User: The target is dephospho-CoA kinase from Actinomycetota: MSRRPLVIGLTGAIGVGKSSVLAAFALRGYPVLSADAVVHDLYLRASVRDQLVAQFGADVLGADGEVDRPALARRCFGDGEALAWLEGFLHPLVFDQFAAWVEQCTTTANPPALVVYESPLLFEAGQTDRFDRVLVVTAPETTRRSRLEERGQLERAADREARLWSTERREAAADDLLDNAGTHEQLQEAVDGYIARYAER

The starting minibinder is: MSTAEEVDRQFEFFADNPGYSTRSRLYSFFLLFSPDEVAEVFFELTGVPPDDPDGFADMVRYLYRRFLRRRRR

The predicted pose of the binder on its target:
Amino acid sequence: MSRRPLVIGLTGAIGVGKSSVLAAFALRGYPVLSADAVVHDLYLRASVRDQLVAQFGADVLGADGEVDRPALARRCFGDGEALAWLEGFLHPLVFDQFAAWVEQCTTTANPPALVVYESPLLFEAGQTDRFDRVLVVTAPETTRRSRLEERGQLERAADREARLWSTERREAAADDLLDNAGTHEQLQEAVDGYIARYAER
Amino acid sequence: MSTAEEVDRQFEFFADNPGYSTRSRLYSFFLLFSPDEVAEVFFELTGVPPDDPDGFADMVRYLYRRFLRRRRR
């Protein structure tokens, strides 16, 4: 029986080139999915649209009859009951779509050696246990950023809490690192090296 | 309403409701705003391209801290 794919959780700071890394995996034929694409797709489902209209009214729809994300955002702003409902409604659906995607990749005739899911809140939302490996994409200048962040560490306790998942902490918590410091060709080589580590074993 | 104004309205809500955890605040932003929208607001306000080491969560935390400083003035 075919081995199930390794489920790779991909994350990293803004600007490190996560989308280029994800695209490099996709170019090599590996299934990829982003959490943002999942949320986008959920808003396109008729069942989700109908529940949103039932809860918030038809004003959350655009002229095309689809969910208008800006209109939904405006309806939920400043309304704690609306936000709590939306989060409670969508959160399980996001997980279900991720789980279904993994199952789909697993039950094909030729399952891939790995699949890659990008999540911007992977650490912050406590999602590491969903993945076989957590891959953090890195870029240069982290040392200079750490010095600037250190100067800001004397701010209020709320600011201290907000920094609990610094670049250094993410890198220390990652299973794997992928450095995107260089050229497009160097990125492709890094992805090939990552794949060779796991997909050919 | 611009994305920056929408972000500020959400921050005003969280400032008025301090019982929300950091995780809940971040997830609400993720459901309502795409990472590209947050990055555009970050760049417009700071002039710093979003290739700094901070991710989506770090940009949201920075913008909220900045909002709170402005609100106190």

Reply: All structures and binding outcomes here are computed predictions, not measurements.

User: In the first trial, binder Y20 hydrogen-bonds to the target's G80 backbone, while binder L31 touches target E87 and L90. Is Y20->W + L31->F a stronger or weaker binder than the start?

Reply: Stronger, by prediction, so it becomes the parent, the best design so far. W20 rests against target G80 and L83. F31 keeps leucine's contacts and adds target V39, H91 and V94. Its ring probably fills this largely nonpolar pocket better, though either mutation could be responsible.

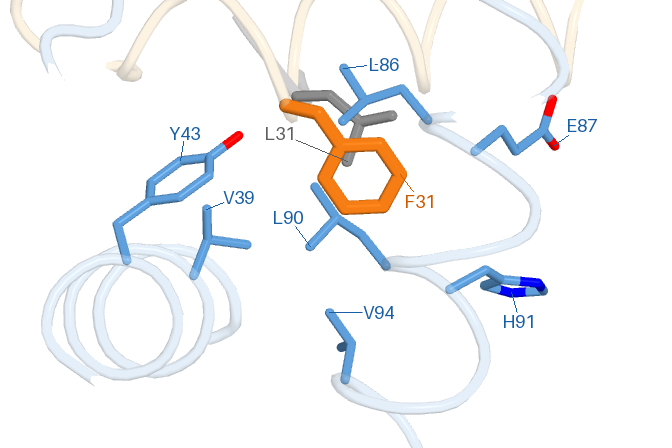
L31->F near target V39, L90, H91 and V94, with the old side chain gray, the new one orange and target residues blue. Dashes in these pictures mark polar contacts in a single prediction; the text follows the consensus of the predictions, so the two can differ.

User: On binder helix 2, Y27 touches target E87, L121 and A125 and hydrogen-bonds to H91 and Q127. Binder L32 meets target L72, A73, C76 and L86. Would Y27->L + L32->T make the binder better?

Reply: Probably not; predicted binding is far worse, and the parent stays. No reliable pose emerges. Removing a ring and shortening a nonpolar side chain may leave both patches poorly filled.

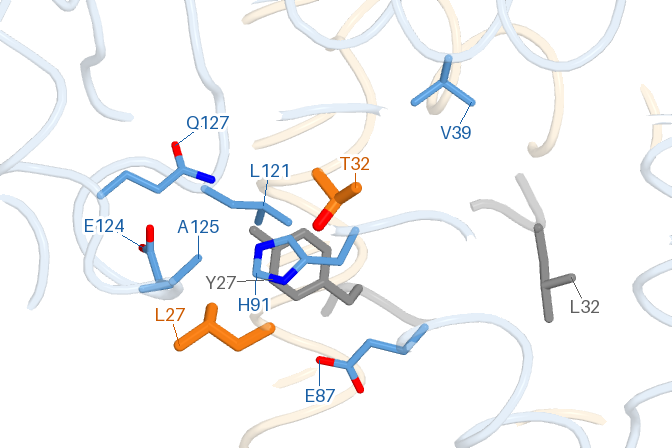
Y27->L + L32->T overlaid on the parent's pose, with target E87, H91, L121 and Q127.

User: Binder R23 touches target A125, and binder F31 occupies the pocket around target V39 and L90. Is R23->K + F31->R something I'd regret ordering, binding-wise?

Reply: Probably; computed binding gets much worse, so neither is kept. The binder cannot be placed with confidence. Burying arginine's charge in that pocket is the likelier problem, although it is not tested alone.

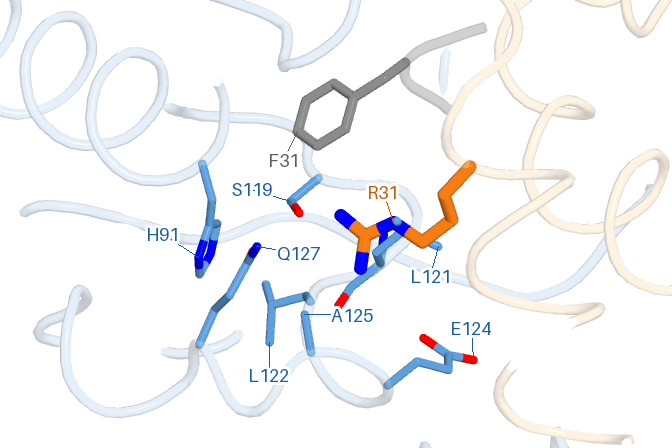
F31->R overlaid on the parent's pose, with target H91, L121, E124 and A125.

User: Binder W20 touches target G80 and L83, binder T22 has no steady partner, and binder Y27 and F31 both meet target H91. Would W20->F + T22->E + Y27->F + F31->Y bind better or worse than the parent?

Reply: Better, in the prediction, and all four carry forward. F20 touches target G80, and E22 remains unengaged. F27 gives up its hydrogen bonds but stays against target H91, L121 and A125. Y31 holds the pocket and gains hydrogen bonds to target H91 and, through its backbone, target R69. The hydroxyl may be better placed at 31 than at 27.

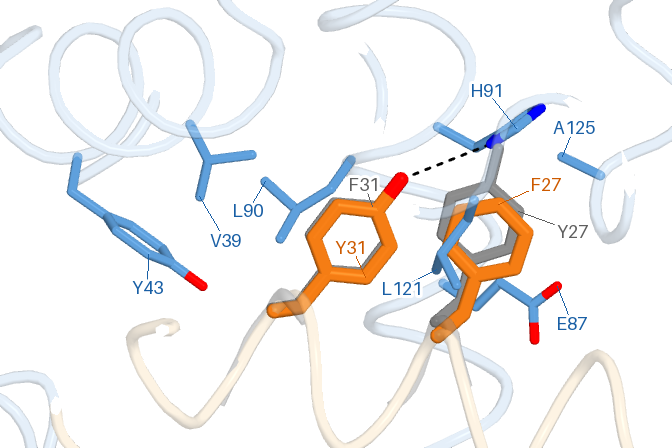
F31->Y + Y27->F among target V39, Y43, H91 and L121.

User: Binder L26 lies against target L121 and E124, and binder Y31 bonds to target H91. Explain whether L26->I + Y31->F gains or loses affinity compared with the parent.

Reply: It loses predicted affinity and is dropped. I26 retains only target L121, while F31 regains target V94 but cannot hydrogen-bond to H91. Both the missing hydroxyl and isoleucine's different branching could contribute.

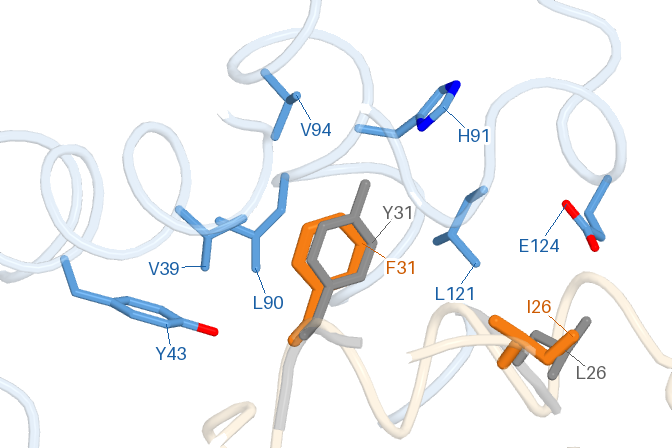
Y31->F + L26->I beside target H91, V94, L121 and E124.

User: Binder G47, in a loop, grazes target R151, and F56, on binder helix 4, covers target P120 and L121. Is G47->S + F56->N stronger or weaker than the parent?

Reply: Far weaker, as modelled, so the parent stands. There is no dependable pose to inspect, but a small, polar asparagine is plausibly a poor cover for that hydrophobic patch.

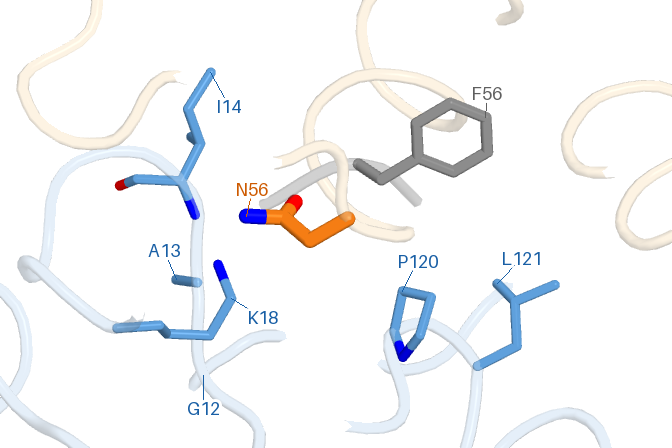
F56->N near target I14, P120 and L121.

User: Binder loop residue D54 touches target I14 and hydrogen-bonds to the G15 backbone, while binder L26 meets target L121 and E124. Would L26->I + D54->E improve the binder?

Reply: Probably not; the prediction looks worse, and neither is kept. I26 again loses target E124, and E54 trades its contacts for a backbone hydrogen bond to target K18. Isoleucine is now suspect at 26, though the longer acid may also fit poorly.

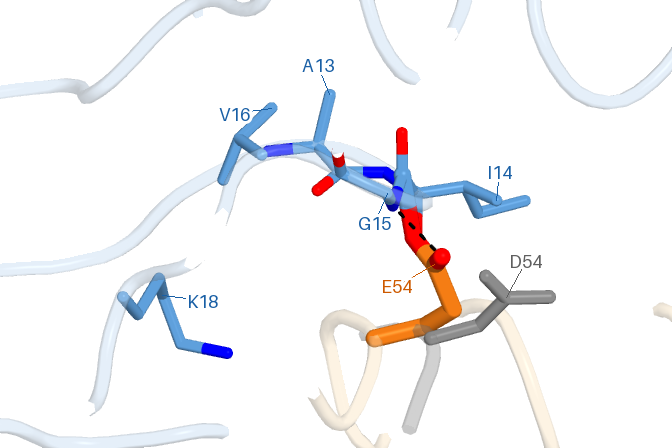
D54->E beside target I14, G15 and K18.

User: Binder F30 nestles among target A35, D36, V39, P120 and L121, while binder T46 brushes target Q153. Would I regret ordering F30->M + T46->S?

Reply: Probably; expected binding gets worse, so the parent remains. M30 reaches only target L121 and loses a backbone hydrogen bond to target R69, while S46 skims target R151. A flexible methionine apparently cannot bridge the surfaces that the broad ring spans.

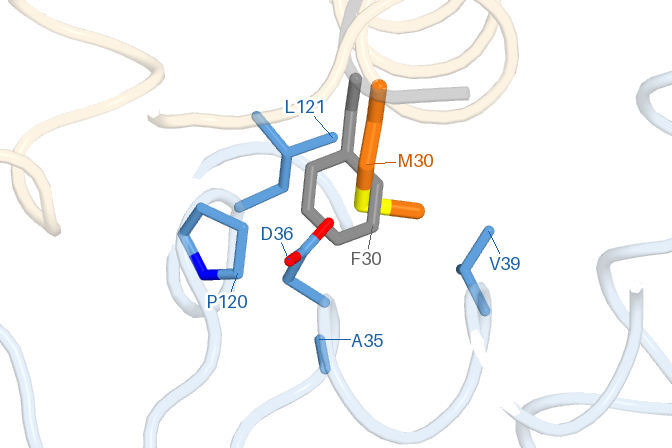
F30->M among target A35, D36, V39, P120 and L121.

User: Binder F14 leans on target L83, and binder S24 hydrogen-bonds to target E87. Would F14->Q + S24->E bind better or worse than the parent?

Reply: Worse, by prediction, and it is set aside. Neither new residue holds a steady contact. Glutamine gives up a hydrophobic contact, and glutamate probably faces repulsion from target E87 where serine donates a hydrogen bond.

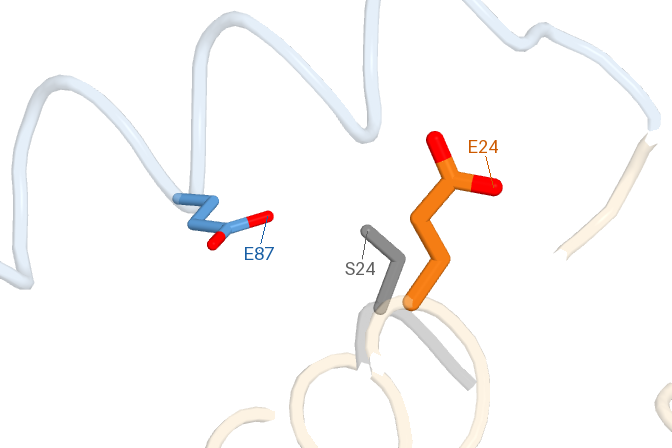
S24->E next to target E87.

User: Binder loop residues D52 and P53 only graze the target around G15. Explain whether D52->A + P53->V gains or loses affinity.

Reply: It gains computed affinity and becomes the parent. A52 now lies near target R144 and R147, and V53 near target A13 and R163, all light contacts that explain little. Binder D54 gains a hydrogen bond to target T167, so removing a charge and a rigid proline may let the loop settle differently.

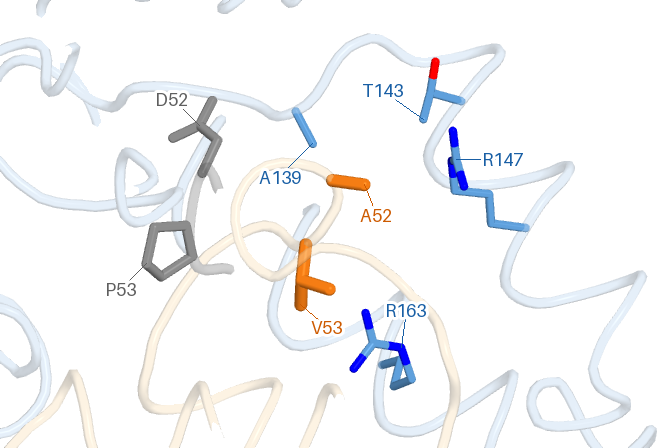
D52->A + P53->V near target A139, T143, R147 and R163, with the old binder overlaid on the new pose.

User: D58, on binder helix 4, forms a salt bridge with target R170. Is D58->W a stronger or weaker binder than the parent?

Reply: Much weaker in the prediction, so D58 stays. Tryptophan finds target L154, but the salt bridge disappears, as does the one between binder R61 and target E124. This lone mutation suggests that charge pairing matters more here than hydrophobic bulk.

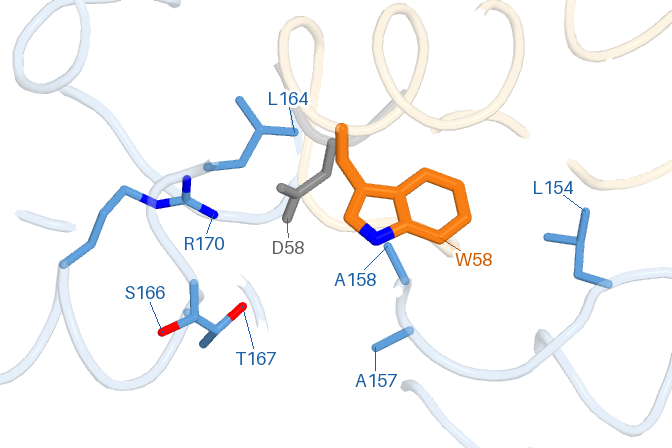
D58->W near target L154, S166 and R170.

User: Binder F27 contacts target E87, H91, L121 and A125, and binder S34 just reaches target D36 and R69. Would F27->L + S34->D make the binder better?

Reply: Probably not; modelled binding looks far worse, and both are discarded. The pose is too uncertain to read. Leucine at 27 again accompanies a large loss, suggesting a need for the ring, but target D36 could also repel the new aspartate.

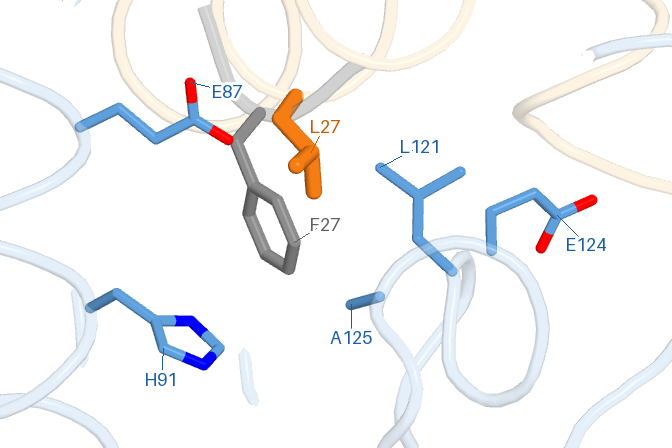
F27->L among target E87, H91, L121 and A125.

User: Binder E6 pairs with target R74, and binder S24 with target E87, while binder F27 and S34 sit as just described. Is E6->Q + S24->P + F27->M + S34->V an order I'd regret?

Reply: Probably; predicted binding falls sharply, with no trustworthy pose, and the parent is retained. Proline may distort helix 2 while removing serine's hydrogen bond, and methionine lacks the flat ring. No single mutation can take the blame.

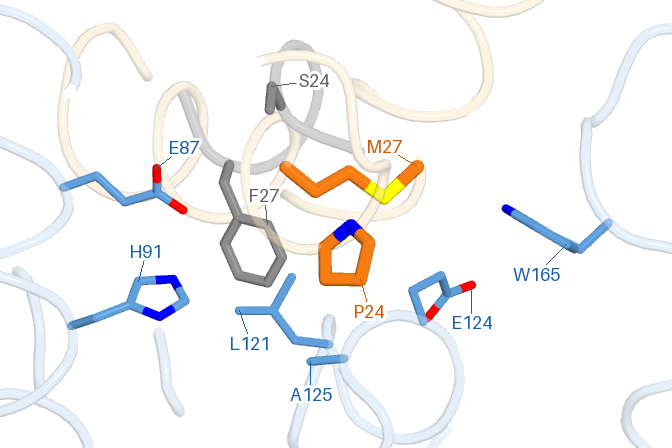
F27->M + S24->P near target E87, H91 and L121.

User: F13, on binder helix 1, rests on target G78 and L83, and binder P50 brushes target I14. Would F13->Q + P50->I bind better or worse than the parent?

Reply: Far worse, as computed, so neither carries forward. No convincing complex forms in the prediction. Glutamine may remove a hydrophobic anchor, or replacing proline may unsettle the loop.

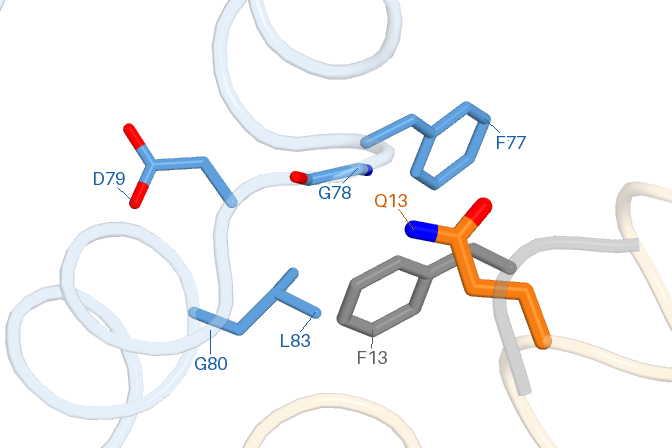
F13->Q overlaid on the parent's pose, with target F77, G78, G80 and L83.

User: Binder E6 still has its salt bridge to target R74. Explain whether E6->L alone gains or loses affinity.

Reply: It gains predicted affinity and is the new parent. L6 lies against target R74, perhaps along the nonpolar stretch of its side chain; an exposed salt bridge often contributes little. Elsewhere, binder D54 gains a salt bridge to target R170, so part of the benefit may be indirect.

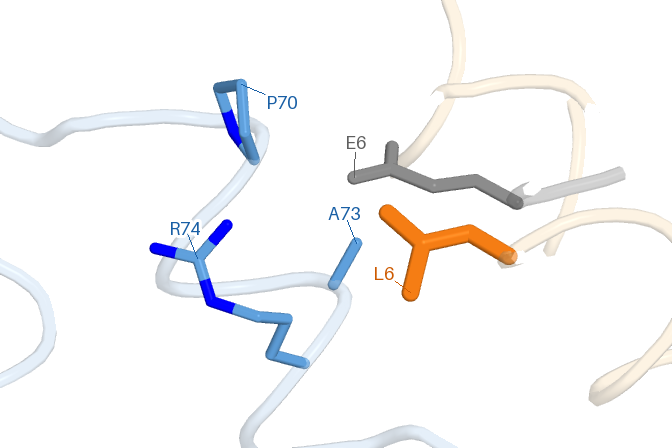
E6->L beside target P70, A73 and R74.

User: P35, on binder helix 3, touches target D36, and binder G47 makes a backbone hydrogen bond to target R151. Is P35->Y + G47->A stronger or weaker than the parent?

Reply: Weaker, by prediction, and it is not kept. Y35 reaches target V16 and makes a backbone hydrogen bond to D36, while A47 keeps its bond and leans on target R151. These contacts do not explain the loss, though others vanish, including binder V48 against target R151.

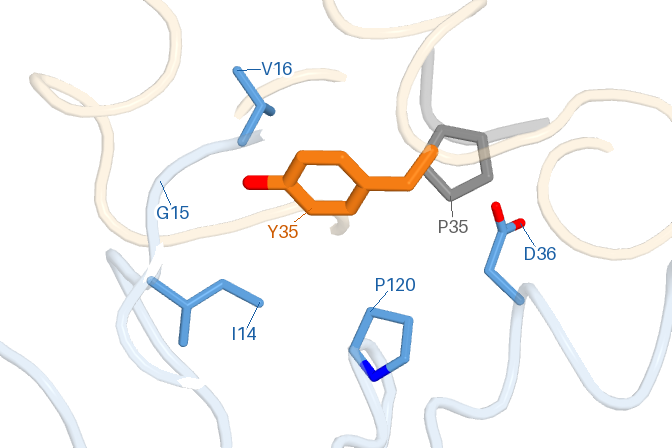
P35->Y near target V16, D36 and P120.

User: Binder R9 lightly touches target F77, and binder R66 grazes target Q153. Would R9->Y + R66->S make the binder better?

Reply: Probably, yes; expected binding improves, and both are kept. Y9 settles against target F77 and G78, while S66 has no steady partner. The binder's loop also gains contacts with target R147, L148 and R151. A ring plausibly suits target F77 better than arginine does, but either mutation may contribute.

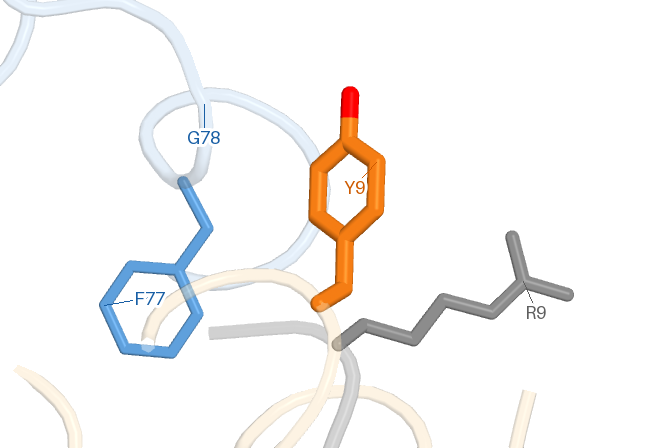
R9->Y beside target F77 and G78.

User: Which design is best overall, and what does this target want?

Reply: That latest variant is best, with predicted binding far better than the start. It carries E6->L + R9->Y + Y20->F + T22->E + Y27->F + L31->Y + D52->A + P53->V + R66->S.

Its sequence is: MSTAELVDYQFEFFADNPGFSERSRLFSFFYLFSPDEVAEVFFELTGVPPDAVDGFADMVRYLYRSFLRRRRR

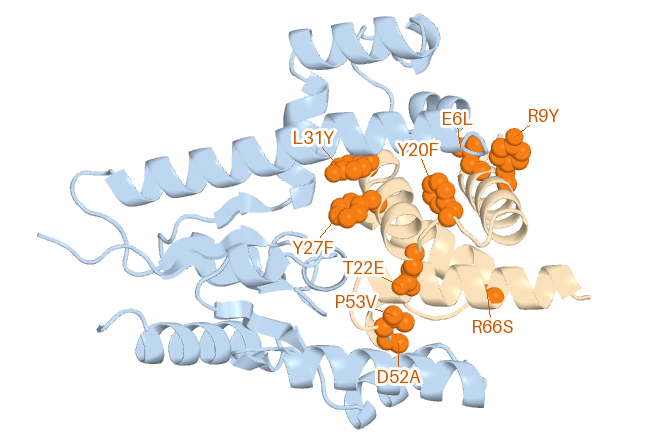
The final complex, with the target pale blue, the binder pale orange and side chains that differ from the start as orange spheres.

The predictions favor an aromatic core on binder helix 2: F27 against target H91, L121 and A125, F30 spanning target V39 and P120, and Y31 beside target L90, hydrogen-bonded to H91. Around it they favor nonpolar side chains, with binder L6, Y9, F13 and L32 covering the target from L72 to L86, and binder F56 over target P120 and L121.

Polar residues are favored where they have partners: binder S24 with target E87, binder D54 and D58 with target R170, and binder R61 with target E124.

The clearest thing to avoid is trading the acid at binder position 58 for a bulky ring. Less certainly, because those mutations come in groups, the predictions disfavor losing the binder's rings at 13, 27, 30 or 56, charge at 31, isoleucine at 26, and glutamate or proline at 24.